Swaps in a nanobody against a hemerythrin family protein

The target was a hemerythrin family protein from a Rhodospirillales bacterium.

Target sequence: MNGGVVDWTPDLSVGVPNLDADHKKLVELLNRVFVAAYAGVEEEVLAGVLAELAAYTKDHFTREEAHLAQRFYPDLPAHKAEHDRLVAELAQISRRAIDERQEGMSADVSEFLRRWLVDHILDRDRAYAEYLKSL

Starting nanobody, numbered sequentially rather than by an antibody scheme: EVQLVESGGGLVQPGGSLRLSCAASGYDFNSLIMGWYRQAPGKGREFVAAINGLGAALYADSVKGRFTISRDNSKNTVYLQMNSLRAEDTAVYYCAANPVDNFGLSYWGQGTQVTVSS

Predicted structure:
């Protein structure tokens, strides 16, 4: 069941309602990318859902960084650097998913997209969630 | 081996509604991405809508707001509710299934005709 599906679980909560809502939307968009890729849709349709994921990701990262800046999160520069890397990685994998569309989405592209979001939340976002609780 | 059986096509006036059904068998239904495609005479096959086992749905721009895809996992069935039908929706509608654990593999139904005519 995990091959093309990401599920929201309470373990992904960072304790900030608007950031949790952003993370839920990112999970939904990621699942739509899997639907588009596995259904073998036209290039324009796949590109559209990937563009929507990319745009929402940038908006979410901006909101998250602002939230952390207002609360003087000490590791914000490193967190922002991680956000910049994730944006670049999504752009690279998006081009690859579109280029390989007719051959189907490879297992490594699928696993990267699943890991890309969830690993960031469970590792880096958890760290700031711990900091916010200490305030 | 996935088998797909479509039903619900027919003749309808512009502005009318139809509901297509597709029953799937031979695979774990929750592991199938279910979809609808259509093909008008002389044109290529066009994506309409698809939905995964958790209910995440994707629509072509031409049908957003008018068509709704849904699934009933207890009946192994996917639906396409088509409202506000237009002449340009006239096509053979195909049900498709794509297993999430088998990239590039697609199963297709035989198609059901939808005709929107005044």

All structures and binding effects described here were computed, not measured.

Round 1. I51Y/L58V/N98I was applied to the starting nanobody, the initial working design. In CDR2, I51 had grazed target V35, while L58 lay against target V35, A36 and V45. In CDR3, N98 had rested on target Y38 and hydrogen-bonded to its backbone. Predicted binding deteriorated sharply. The variant could not be placed reliably, leaving the responsible swap unknown.

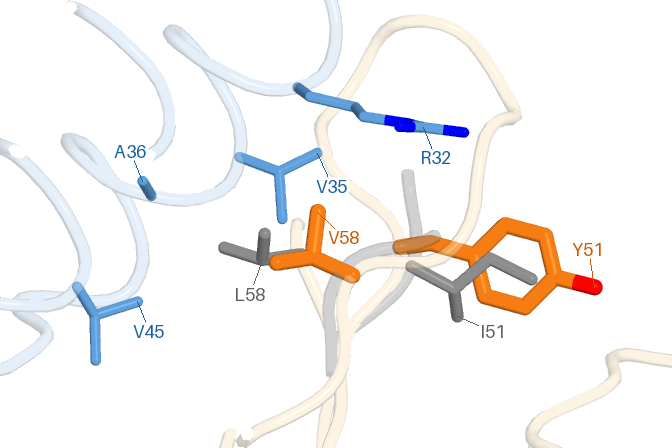
Swaps L58V/I51Y overlaid on the earlier pose near target R32, V35, A36 and V45, with old side chains gray, new ones orange and target residues blue. Dashes in these pictures mark polar contacts in a single prediction; only those that persist from model to model count as bonds in the text.

Round 2. N52F/N98F/V100I replaced N52, which sat against target V35, along with N98 and V100, both hydrogen-bonded to target Y38. The variant was predicted to bind the target far worse and was dropped. No dependable complex emerged. A ring at binder position 52 may have crowded the target helix, but that swap was not tested alone.

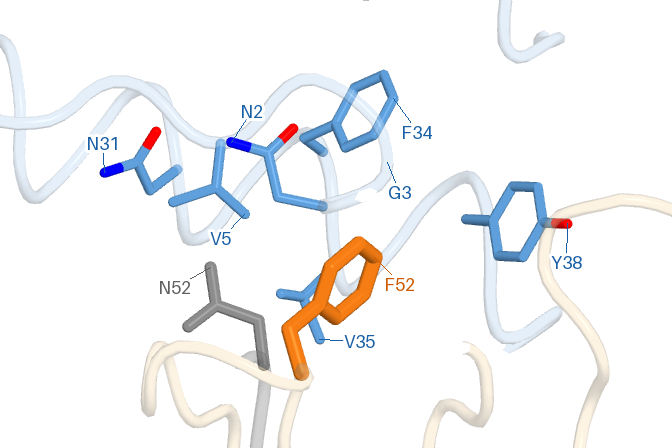
Swap N52F with target N31, F34, V35 and Y38.

Round 3. L58D/N98D put carboxylates where L58 had covered target V35, A36 and V45 and where N98 had met target Y38. The direction of predicted binding was steeply downward, and the starting design stayed. The pose was uncertain, though burying charge against these largely nonpolar surfaces would plausibly be costly.

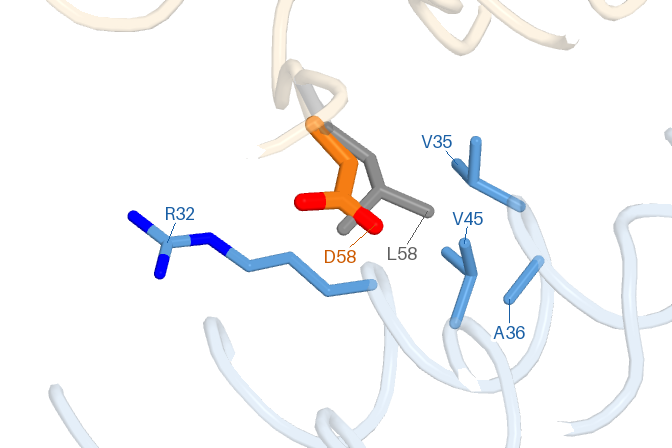
Swap L58D overlaid on the earlier pose beside target V35, A36 and V45.

Round 4. G55E/V100M changed G55 in CDR2, which had no persistent target contact, and V100 in CDR3, whose backbone hydrogen-bonded to target Y38. After these swaps, computed affinity was higher, and the variant became the working design. M100 lay against G4 and V5 in the target's N-terminal loop, while E55 found no regular partner. Methionine's longer reach was the likelier explanation, although the swaps were not separated.

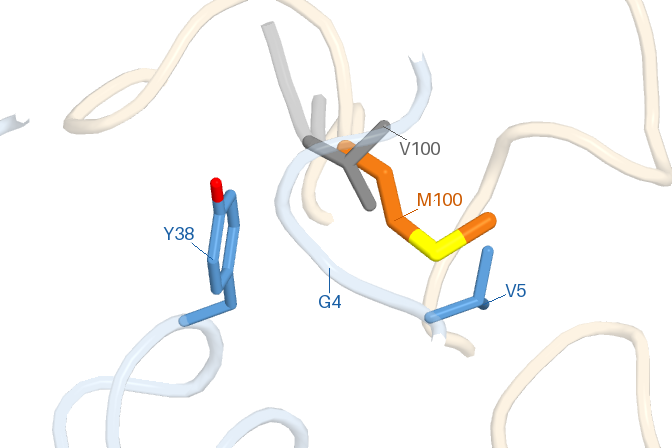
Swap V100M with target G4, V5 and Y38.

Round 5. I51V/L58G/F103W altered I51, at the edge of target V35; L58, against target V35, A36, V45 and V49; and F103 in CDR3, against target A37, Y38, G104 and M105. The change greatly decreased the binder's predicted affinity and was discarded. No trustworthy pose was obtained. Removing the leucine side chain probably uncovered a hydrophobic patch, and the larger tryptophan may also have fitted poorly.

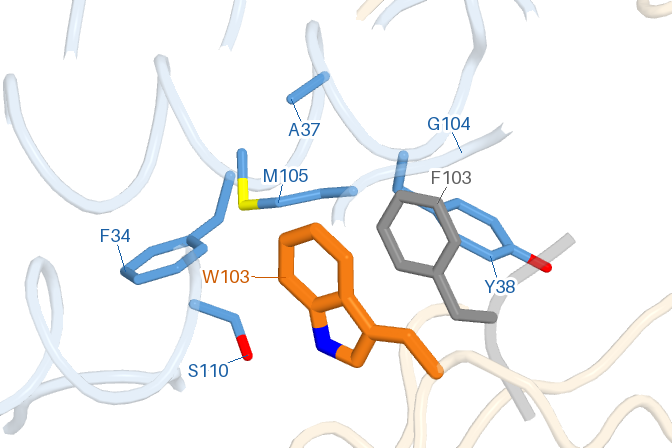
Swap F103W with target A37, Y38, G104 and M105.

Round 6. I51D/A57Y/L58G fell entirely within CDR2. I51 had brushed target V35, the A57 backbone had hydrogen-bonded to target R32, and L58 had covered the patch around target V35 and V45. The modelled interaction lost much of its strength relative to the working design. New contacts could not be assigned. Every variant lacking L58 had fared badly, suggesting a need for its nonpolar bulk, though each carried other swaps.

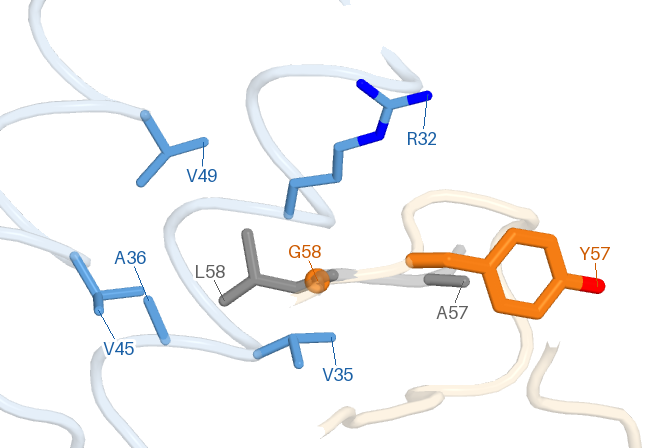
Swaps L58G/A57Y overlaid on the earlier pose near target R32, V35, A36, V45 and V49.

Round 7. N98F/P99D/F103Q reworked CDR3. N98 had hydrogen-bonded to the backbone of target Y38, P99 had skimmed that residue, and F103 had leaned on target A37, Y38, G104 and M105. Predicted binding improved over the working design, and all three swaps were carried forward. F98 settled against target Y38 and A39, and binder M100 also reached target G3. D99 and Q103 had no lasting contacts, while framework F47 lost its backbone hydrogen bond to target E42 and its contact with target V45. Aromatic packing by F98 may have outweighed those losses.

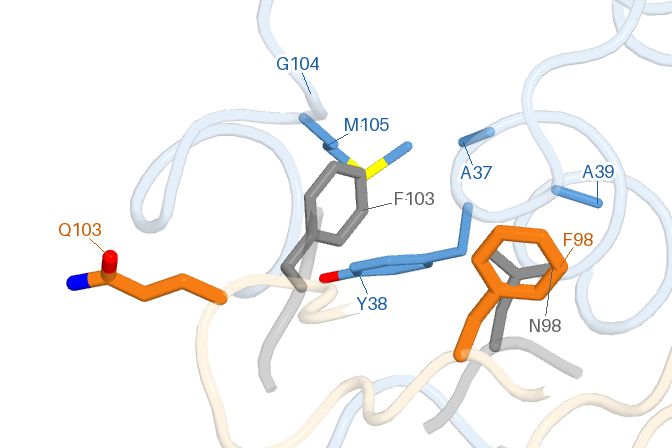
Swaps N98F/F103Q with target A37, Y38, A39, G104 and M105.

Round 8. F98L/M100V placed smaller side chains at F98, which touched target Y38 and A39, and M100, which touched target G3, G4 and Y38. The variant was expected to bind the target worse and was not kept. L98 retained the same partners, V100 lost target G4, and binder F47 picked up target A39. The smaller residues probably covered this surface less fully.

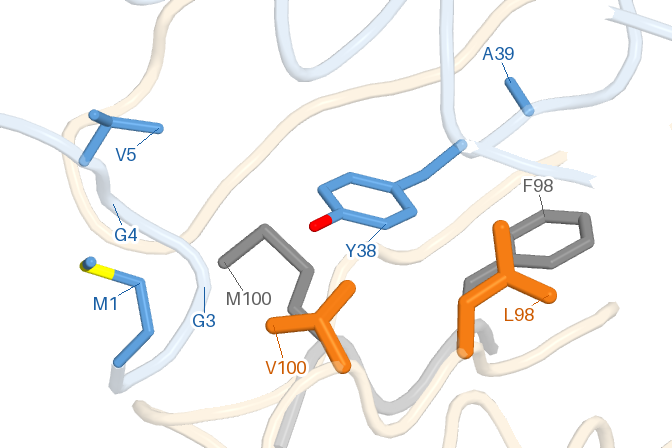
Swaps M100V/F98L with target G3, G4, Y38 and A39.

Round 9. S31E/A56M changed S31 in CDR1, lightly touching target M1, and A56 in CDR2, resting on target N31. Computed binding moved strongly downward, so the working design stood. E31 only grazed target M1 and N2, while M56 contacted target E28 as well as N31. These contacts did not explain the drop.

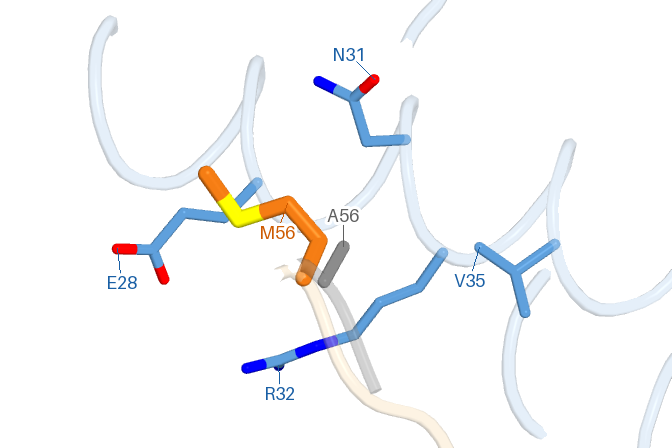
Swap A56M with target E28, N31, R32 and V35.

Round 10. N52A/L54G/M100I involved both CDR2 and CDR3. N52 had hydrogen-bonded to target N31 and sat against target V35, L54 had met target V5 and D7, and M100 had met target G3, G4 and Y38. Afterward, predicted affinity was lower, and the swaps were set aside. A52 merely brushed target G3 and V35, and I100 lay against target V5 and Y38. Binder G53 and G54 formed backbone-to-backbone hydrogen bonds with target G3 and N2, respectively. These apparently did not compensate for the lost side-chain interactions.

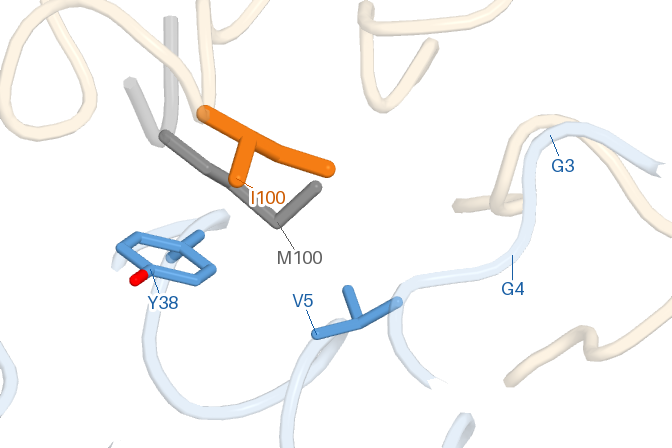
Swap M100I with target G3, G4, V5 and Y38.

Round 11. A56M/A57R/D101V replaced A56, against target N31; A57, just touching target R32; and D101 in CDR3, against target M1. The change cut the binder's modelled affinity severely and was rejected. No reliable arrangement was found. R57 might have repelled target R32, but M56 had also appeared in the large loss of round 9, so the cause stayed open.

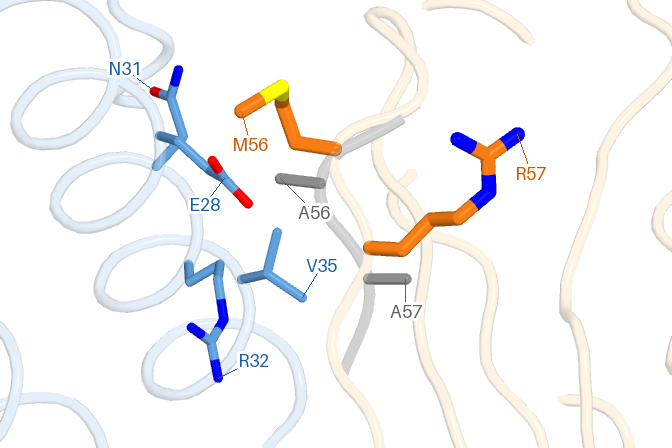
Swaps A56M/A57R with target E28, N31, R32 and V35.

Round 12. L54D/A56L changed L54, which lay across target V5 and D7, and A56, next to target N31. The predicted interaction was far weaker than that of the working design, which was retained. The pose was unresolved. An aspartate near target D7 could have traded nonpolar contact for charge repulsion, though L56 may have contributed.

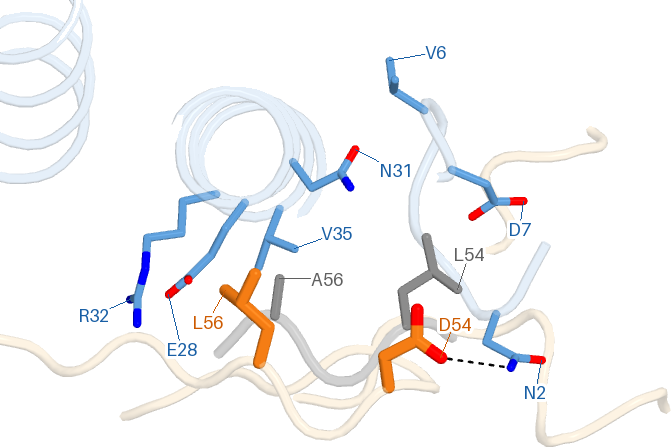
Swaps A56L/L54D with target D7, E28, N31 and R32.

Round 13. I33W/M100T altered I33 in CDR1, seated against target V35 and Y38, and M100, against target G3, G4 and Y38. Predicted binding deteriorated greatly, and neither swap was kept. Without a credible complex, the reason was conjectural: tryptophan may have been too large for the space, and threonine too short and polar to replace methionine.

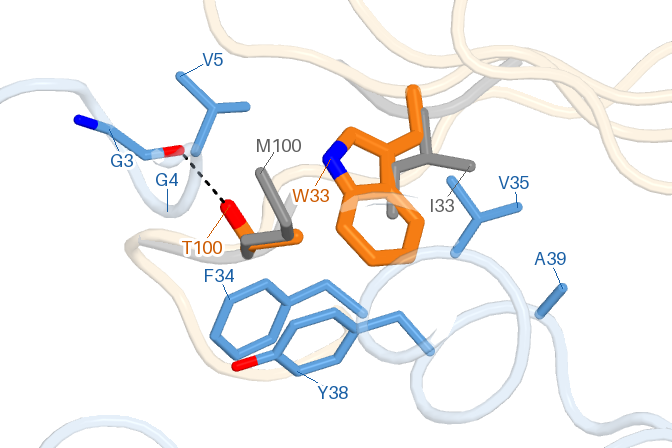
Swaps I33W/M100T with target G3, G4, V35 and Y38.

Round 14. F98L/M100E revisited F98, on target Y38 and A39, and M100, on target G3, G4 and Y38. The variant was computed to bind the target less well and was dropped. L98 kept only target Y38, and E100 made just a glancing contact with target N2. Glutamate probably preferred solvent to the surface methionine had covered. As in round 8, its effect could not be separated from the loss of the F98 ring.

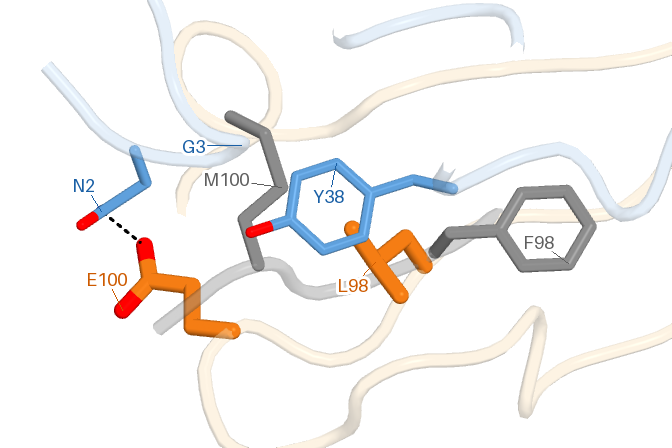
Swaps M100E/F98L near target N2, G3 and Y38, with the old binder overlaid on the new pose.

Round 15. G53N/A56F enlarged two CDR2 residues: G53, with no consistent target contact, and A56, against target N31. The direction of predicted binding was upward, and both swaps entered the working design. F56 lay against target E28 and N31, N53 brushed target N2 and V5, and binder M100 lost target G3. The flat ring may have suited the helix surface. However, M56 had reached the same residues in a much poorer variant, so reach alone was no explanation, and N53 may have mattered.

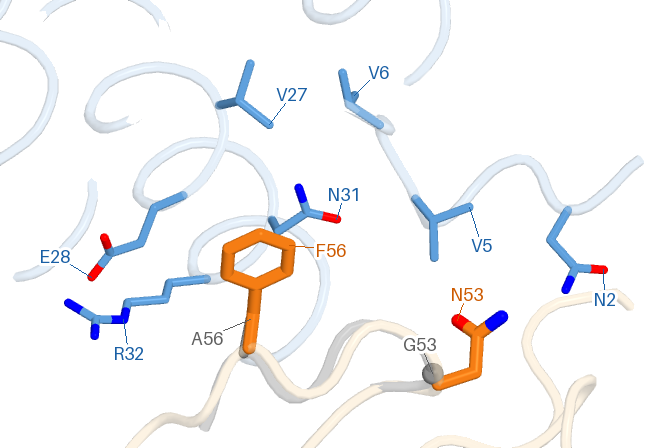
Swaps A56F/G53N with target N2, V5, E28 and N31.

The round 15 design was the best overall, carrying G53N/G55E/A56F/N98F/P99D/V100M/F103Q. It was predicted to bind far better than the start, with moderate confidence in the modelled interface.

Final sequence: EVQLVESGGGLVQPGGSLRLSCAASGYDFNSLIMGWYRQAPGKGREFVAAINNLEFALYADSVKGRFTISRDNSKNTVYLQMNSLRAEDTAVYYCAAFDMDNQGLSYWGQGTQVTVSS

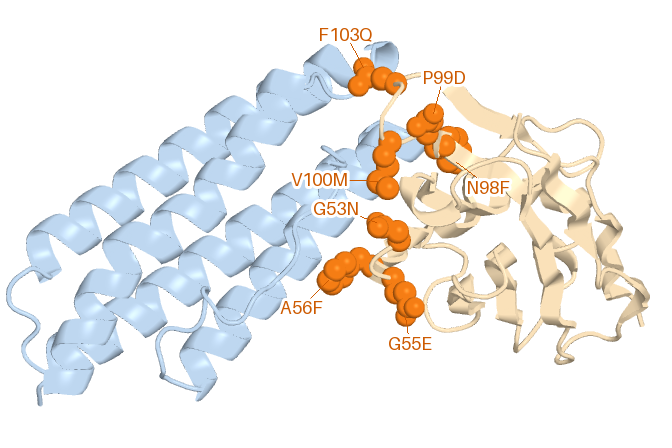
The whole final complex, with the target pale blue, the binder pale orange and side chains that differ from the start as orange spheres.

The predictions favored nonpolar cover of the target's helical surface: binder I33 on target V35 and Y38, L58 on target V35, A36 and V45, and aromatic F98 on target Y38 and A39. They also favored long, uncharged M100 along target N2, G4 and V5, and F56 against target E28 and N31, accompanied by N53. Binder L54 stayed on target D7, and framework F47 on target V41.

Hydrogen bonds completed the modelled interface, from binder N52 to target N31, from the A57 backbone to target R32, and from binder Y37 and Q103 to the backbones of target A39 and M105, respectively. Framework D61 sat near target E44, a possible repulsion that went untested.

The predictions disfavored variants that shortened or charged binder L58, enlarged I33, replaced N52 or L54, put methionine or leucine at position 56, reduced F98 to leucine, or made position 100 branched or acidic. Because swaps always came in groups, each single-position preference remained an inference.